# Side-chain replacements in a minibinder against NapD

The starting design was a helical minibinder of 94 residues, modelled lying across the β-strands of the chaperone NapD from Desulfovibrionaceae. Every structure and binding outcome described here came from prediction rather than measurement.

Target sequence: MAIASFIIHTTRQDLAGVKASLSQRRDATILPWESPPCLVAVIERPSKELERVEREFKATPGVLSVATAYLNIEDELGGEGAK

Starting binder sequence: GLEEAEEAIIILLAEFATALRSARRTPGLARLWNESGEGRSATRRFDDLVRLFRSRDESDEEAARSVLSAARRFHRDAMGVIRRLRRRARRLAQ

Co-folded model of the target and the binder:
Amino acid sequence: MAIASFIIHTTRQDLAGVKASLSQRRDATILPWESPPCLVAVIERPSKELERVEREFKATPGVLSVATAYLNIEDELGGEGAK
Amino acid sequence: GLEEAEEAIIILLAEFATALRSARRTPGLARLWNESGEGRSATRRFDDLVRLFRSRDESDEEAARSVLSAARRFHRDAMGVIRRLRRRARRLAQ
Repeated sequence: MAIASFIIHTTRQDLAGVKASLSQRRDATILPWESPPCLVAVIERPSKELERVEREFKATPGVLSVATAYLNIEDELGGEGAK
Repeated sequence: GLEEAEEAIIILLAEFATALRSARRTPGLARLWNESGEGRSATRRFDDLVRLFRSRDESDEEAARSVLSAARRFHRDAMGVIRRLRRRARRLAQ
């Protein structure tokens, strides 16, 4: 499993709606920083799924852009990288 | 500018919070963190910075720059605490 944080940019008008939409996800923890108009979502998923998750965030109504702030794959290297 | 400082603060705090969540998956780290003076101090400083950031005058660039300076110092110190305690937890688990 990898752990990543994404910075999700929106507008002040859309912030509450985007927060509500992302909070429905069971794989995301939304950090409570709403100034400037962005959210931070912490995701724990296999690293191969993170591109899909990013696309899902980008497709969420009200989201202007998504950037990766942090990524850690150490647990995958220890468990899944061994043959 | 003001928006750049705000984004930098959020990135630094998010990096720490995420790194700590990742590190706590190491067996024993959560206990070491909560029992150590370093871990408790880092938690207190993080909470204080979040409070300071959220309570600032959102139009005041000097206030944001002051919080950014504190966040940079905190981030450097706190990431070091994570690394040291994670290493210790791994040694104890072998």

Helix 1 of the binder supplied most of the interface. Its I10 and L13 rested on target W33, I11 on target I7, and A14 on target V40. Further along, binder T18 hydrogen-bonded to target S5, and binder R25 formed salt bridges with target E44 and D75. From helix 3, F46 and V50 also met target W33, while binder E58 and R86 paired with target R12 and E74, respectively.

Each trial applied replacements to the best binder so far, termed the parent.

## Trial 1. E7D and I82L

Binder E7 only grazed target H9, and I82, in helix 4, had no persistent target contact. With E7D and I82L in place, the binder was predicted to underperform the parent. The variant could not be positioned reliably, so no contacts were available to explain why such conservative replacements fared badly.

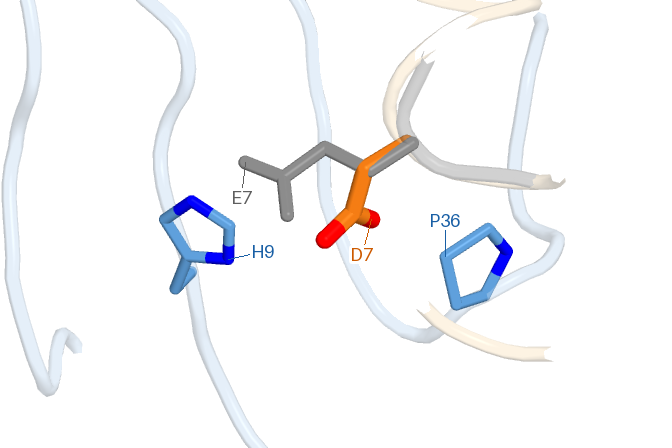
E7D laid onto the parent's pose near target H9 and P36, with the old side chain gray, the new one orange and target residues blue. Dashes in these pictures mark polar contacts in a single prediction; some don't hold up in repeat predictions, and the text doesn't count them.

## Trial 2. E7A and S22Q

E7A removed the carboxylate near target H9, and S22Q lengthened a side chain that hydrogen-bonded to target N72. In the model, the binder appeared to bind less tightly. Its placement was again uncertain. Glutamine may have been too large for position 22, although E7A could equally have been responsible.

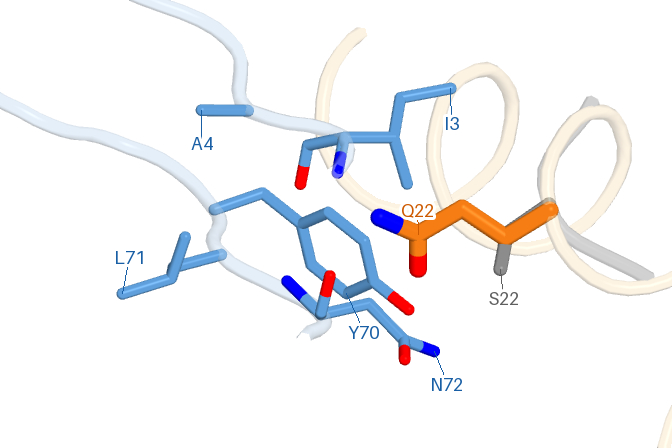
S22Q laid onto the parent's pose, with target I3, A4, Y70, L71 and N72.

## Trial 3. E15Q and F53M

Binder E15 lay at the edge of contact with target A69 and Y70, and F53, in helix 3, rested on target S35. Our calculations indicated that E15Q and F53M together favored complex formation, and the variant became the parent.

Q15 packed against target Y70 and hydrogen-bonded to the backbone of A69, while M53 stayed on target S35. An amide can donate a hydrogen bond where a carboxylate cannot, which may have contributed.

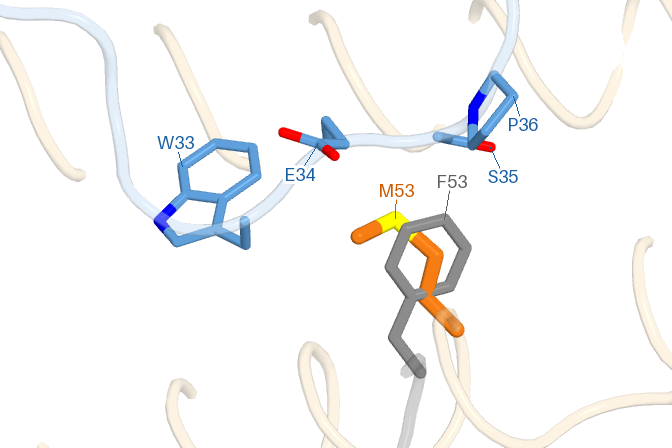
F53M with target W33, E34, S35 and P36.

## Trial 4. I10P, I11T and M53F

In this parent, binder I10 and M53 both touched target S35, and I11 touched target I7. The variant carrying I10P, I11T and M53F was predicted to associate less readily than the parent.

P10 only brushed target I7 and S35, T11 shifted to target A69, and F53 remained on target S35. Proline lacks the backbone hydrogen needed within a helix, making it a plausible, though not isolated, cause.

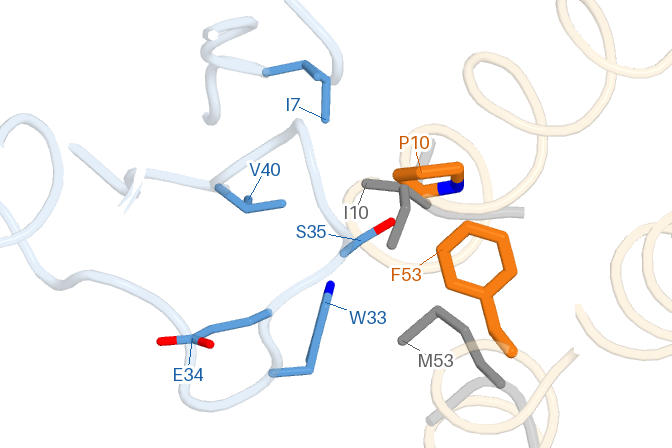
I10P and M53F with target I7, W33, E34, S35 and V40.

## Trial 5. G1S, Q15R and S22A

Binder G1 had no lasting target contact, Q15 engaged target A69 and Y70, and S22 now lay against target I3. With G1S, Q15R and S22A in place, the binder fell below the parent in the prediction.

S1 stayed free, R15 and A22 preserved their predecessors' interactions, and binder I10 and R21 gained packing. The contacts did not explain the decline.

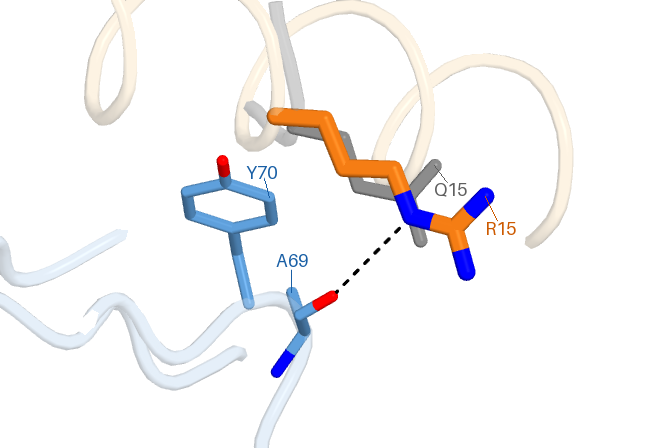
Q15R with target A69 and Y70.

## Trial 6. E7Y and M53N

Binder E7 had no stable partner on the target, while M53 leaned on target S35. With E7Y and M53N, the modelled binder appeared to bind more tightly, and both replacements were carried forward.

Y7 packed on target I7, and N53 moved onto target W33. Binder I9, I10 and A17 gained contacts with target W33, I7 and L31, respectively, although Q15 lost its backbone hydrogen bond. The tyrosine ring plausibly covered hydrophobic surface that the shorter residues tried there could not.

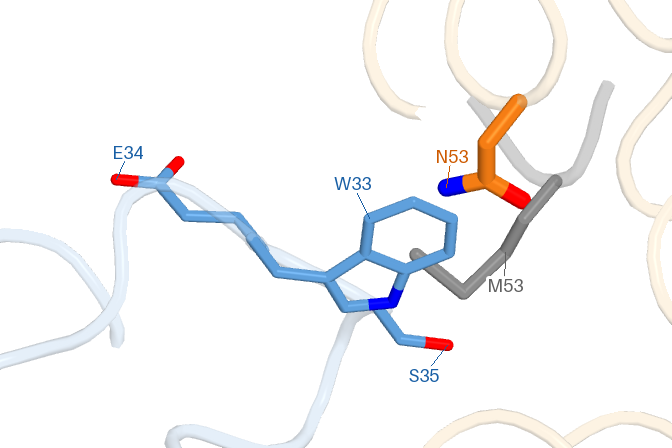
M53N with target W33, E34 and S35.

## Trial 7. Q15R and N53F

Binder Q15 now packed on and hydrogen-bonded to target Y70, and N53 lay against target W33. The calculations indicated that Q15R with N53F disfavored complex formation.

R15 stayed on target Y70 but bonded to the backbone of A69, and F53 turned to target S35. Binder I9 and A17 lost their recently acquired contacts, though F46 and R54 gained others. This rearrangement may have been a poor exchange.

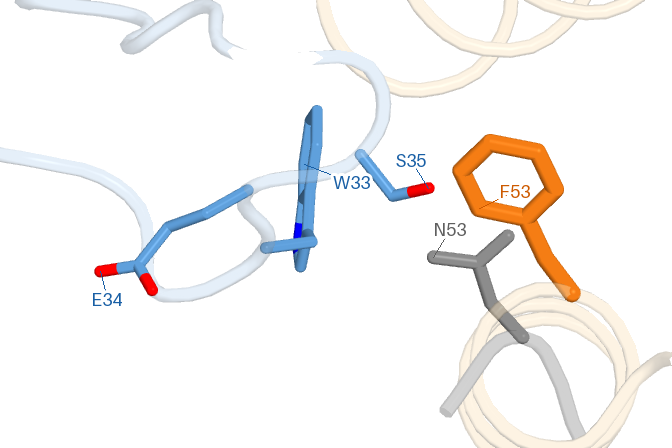
N53F with target W33, E34 and S35.

## Trial 8. Q15R and A17L

Q15R, at the contact with target Y70, was combined with A17L, which enlarged a residue resting on target L31. The variant was expected to associate less readily than the parent.

L17 kept the same partner, R15 packed on target Y70 without a hydrogen bond, and binder I9 left target W33. The added bulk apparently brought nothing to offset these losses.

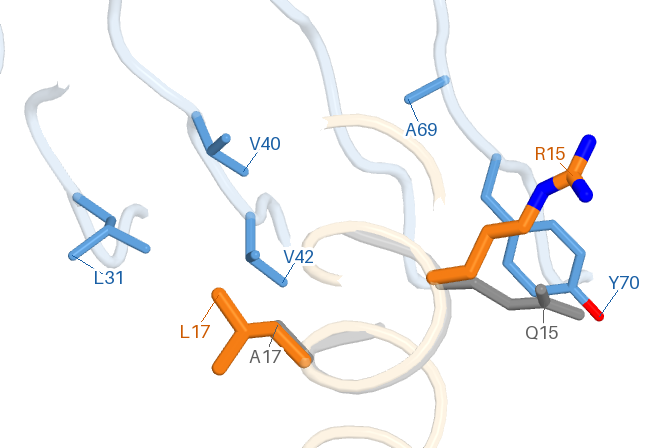
A17L and Q15R with target L31, V40, V42, A69 and Y70.

## Trial 9. I11V and L13S

Binder I11 lightly touched target I7 and A69, and L13 packed against target W33. With I11V and L13S in place, the binder was predicted to underperform the parent by a wide margin.

V11 still grazed target I7, and S13 remained beside target W33. A small polar side chain would cover the indole poorly, so L13S, the more drastic replacement, was the likelier cause.

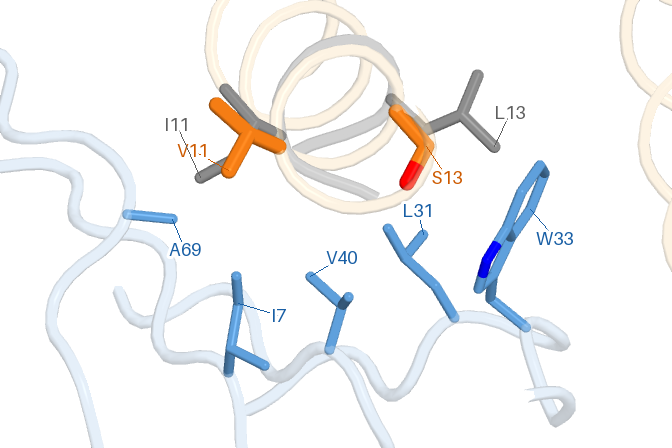
L13S and I11V with target I7, L31, W33, V40 and A69.

## Trial 10. L13F and F46I

L13F placed a ring where leucine had met target W33, and F46I removed one that had met target P32. In the model, the binder appeared to bind far less tightly.

Both new residues touched target W33, as did binder F16 and A17, but I9 and N53 lost contact with it. Alongside trial 9, this suggested that the tryptophan needed a particular fit, which leucine supplied, although neither trial changed position 13 alone.

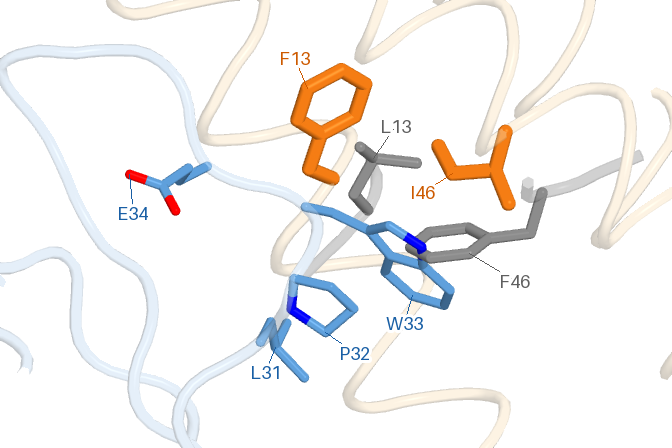
L13F and F46I with target L31, P32, W33 and E34.

## Trial 11. I10F and L49Y

Binder I10 sat against target I7 and C38, and L49, in helix 3, made marginal contact with target W33. Our calculations indicated that I10F and L49Y strongly disfavored complex formation. No dependable pose emerged. Two added rings may have overcrowded this region, but no contacts could confirm it.

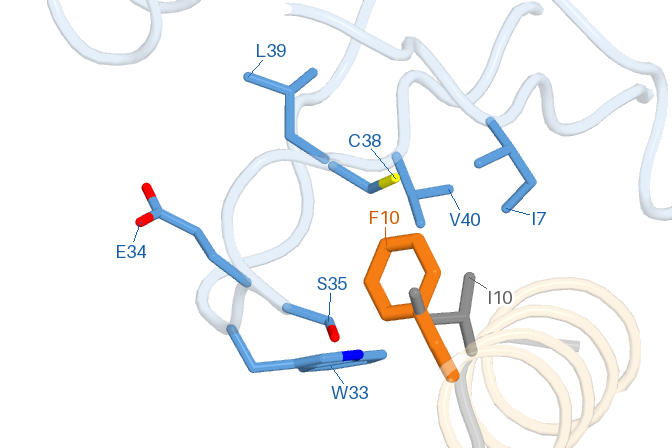
I10F with target I7, W33, E34, S35, C38, L39 and V40.

## Trial 12. I10Y and E58V

I10Y altered the same contact with target I7 and C38, while E58V replaced a loop residue salt-bridged to target R12. The variant was predicted to associate much less readily than the parent.

Y10 touched a broad patch, including target I7, W33 and C38, and hydrogen-bonded to the backbones of target W33 and V40. V58 lost contact with the target, and binder I9 and A17 lost packing. The broken salt bridge or a poorly accommodated ring may have outweighed the new interactions.

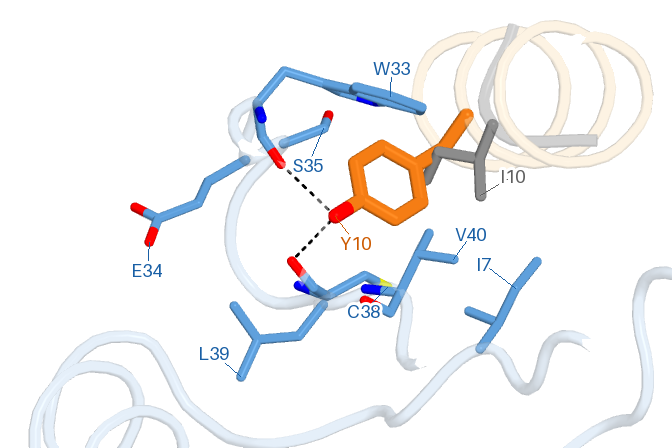
I10Y with target I7, W33, E34, S35, C38, L39 and V40.

## Trial 13. I9V, Q15R and A19D

Binder I9 touched target W33, Q15 was bonded to target Y70, and A19 had no consistent partner. With I9V, Q15R and A19D in place, the binder outperformed the parent in the prediction and succeeded it.

V9 and R15 kept their packing partners, while D19 packed on target Y70 and hydrogen-bonded to N72. Binder N53 also bonded to the backbone of target E34. Since Q15R had accompanied three declines, D19 was the more plausible contributor, perhaps also steadying R15 one helical turn away.

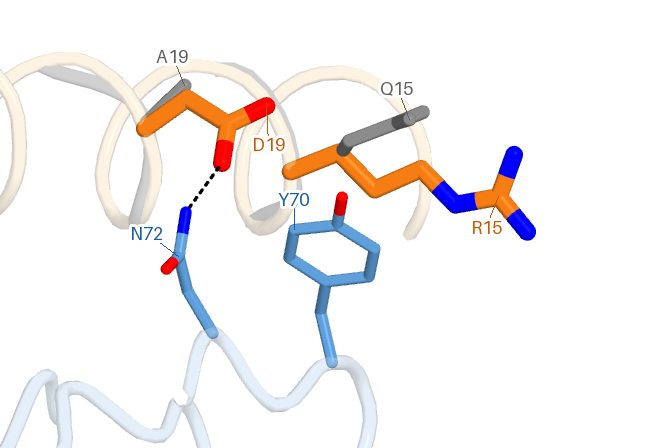
Q15R and A19D with target Y70 and N72.

## Trial 14. A17L, S22G and N53F

Binder A17 now only skimmed target L31 and V42, and S22 rested on target N72. Binder N53 touched target W33 and bonded to the backbone of E34. With A17L, S22G and N53F, the modelled binder appeared to bind more tightly and became the parent.

L17 packed on target V42, F53 lay on target W33, and G22 only brushed target I3 and D75. Binder Y7 gained a hydrogen bond to target H9. A17L and N53F had each appeared in poorer variants, so their value probably depended on context; glycine may have let helix 1 settle differently.

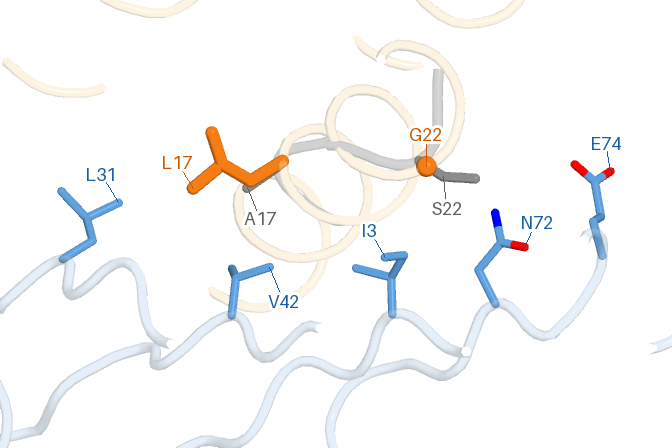
S22G and A17L with target I3, L31, V42, N72 and E74.

## Trial 15. E6M and F53Y

Binder E6 rested on target P36, and F53 on target W33. The calculations indicated that E6M with F53Y was roughly neutral toward complex formation, and the parent was retained.

Both contacts persisted, and Y53 added a hydrogen bond to the backbone of target S35. This gain may have been cancelled as binder Y7 and I10 left target I7 and binder E58 approached the like-charged target E34.

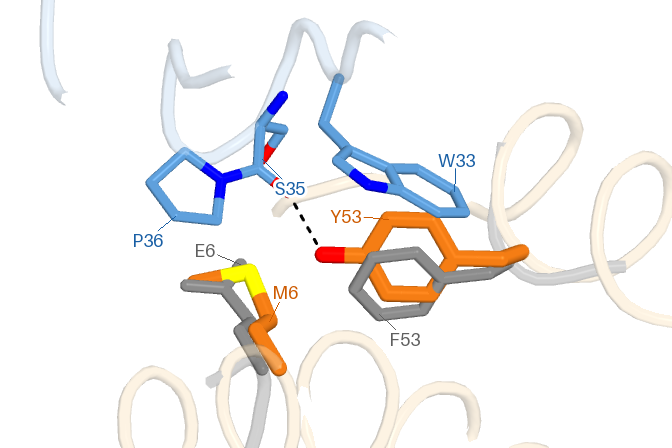
F53Y and E6M with target W33, S35 and P36.

## Trial 16. E6M and E58D

E6M, beside target P36, was paired with E58D, which shortened a residue that touched target S35 and formed a salt bridge with R12. The variant was predicted to associate about as readily as the parent, which was kept.

M6 remained on target P36. D58 gave up the salt bridge but hydrogen-bonded to target S35, suggesting that one polar interaction could substitute for the other.

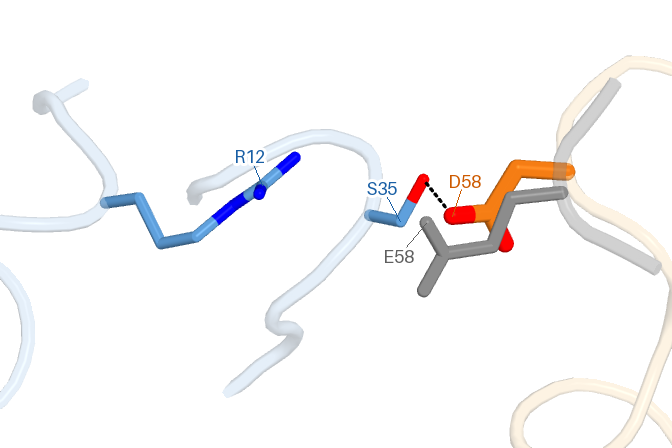
E58D with target R12 and S35.

## The resulting design

The best design came from trial 14. It had a confidently modelled interface and was predicted to bind far better than the starting design. It carried E7Y, I9V, E15R, A17L, A19D and S22G, with position 53 restored to phenylalanine.

Final binder sequence: GLEEAEYAVIILLARFLTDLRGARRTPGLARLWNESGEGRSATRRFDDLVRLFRSRDESDEEAARSVLSAARRFHRDAMGVIRRLRRRARRLAQ

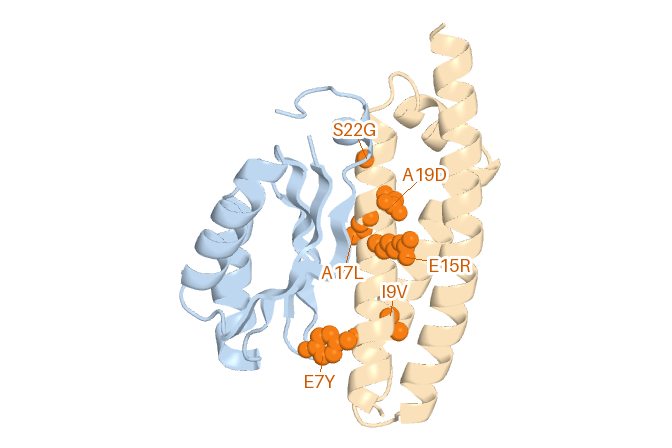
The final complex, with the target pale blue, the binder pale orange and side chains differing from the start as orange spheres.

## What the target wants from a binder

The predictions favored a closely fitted hydrophobic face, with binder I10, L13, V50 and F53 around target W33. Binder Y7 and I11 covered target I7, and A14 and L17 met target V40 and V42. Beyond this face they favored polar side chains: binder T18 bonded to target S5, and D19 to target Y70 and N72, with R15 alongside and glycine at position 22. Complementary charges lined the edges, where binder R21 and R25 met target E44, R25 also met target D75, R86 met target E74, and E58 met target R12.

The predictions disfavored variants with proline or aromatic rings at binder position 10, serine or phenylalanine at 13, or valine at 58, even when contacts multiplied. Position 6 tolerated methionine, and position 53 accepted several side chains, depending on context. Because replacements were always made in combination, these preferences remained inferences about individual positions.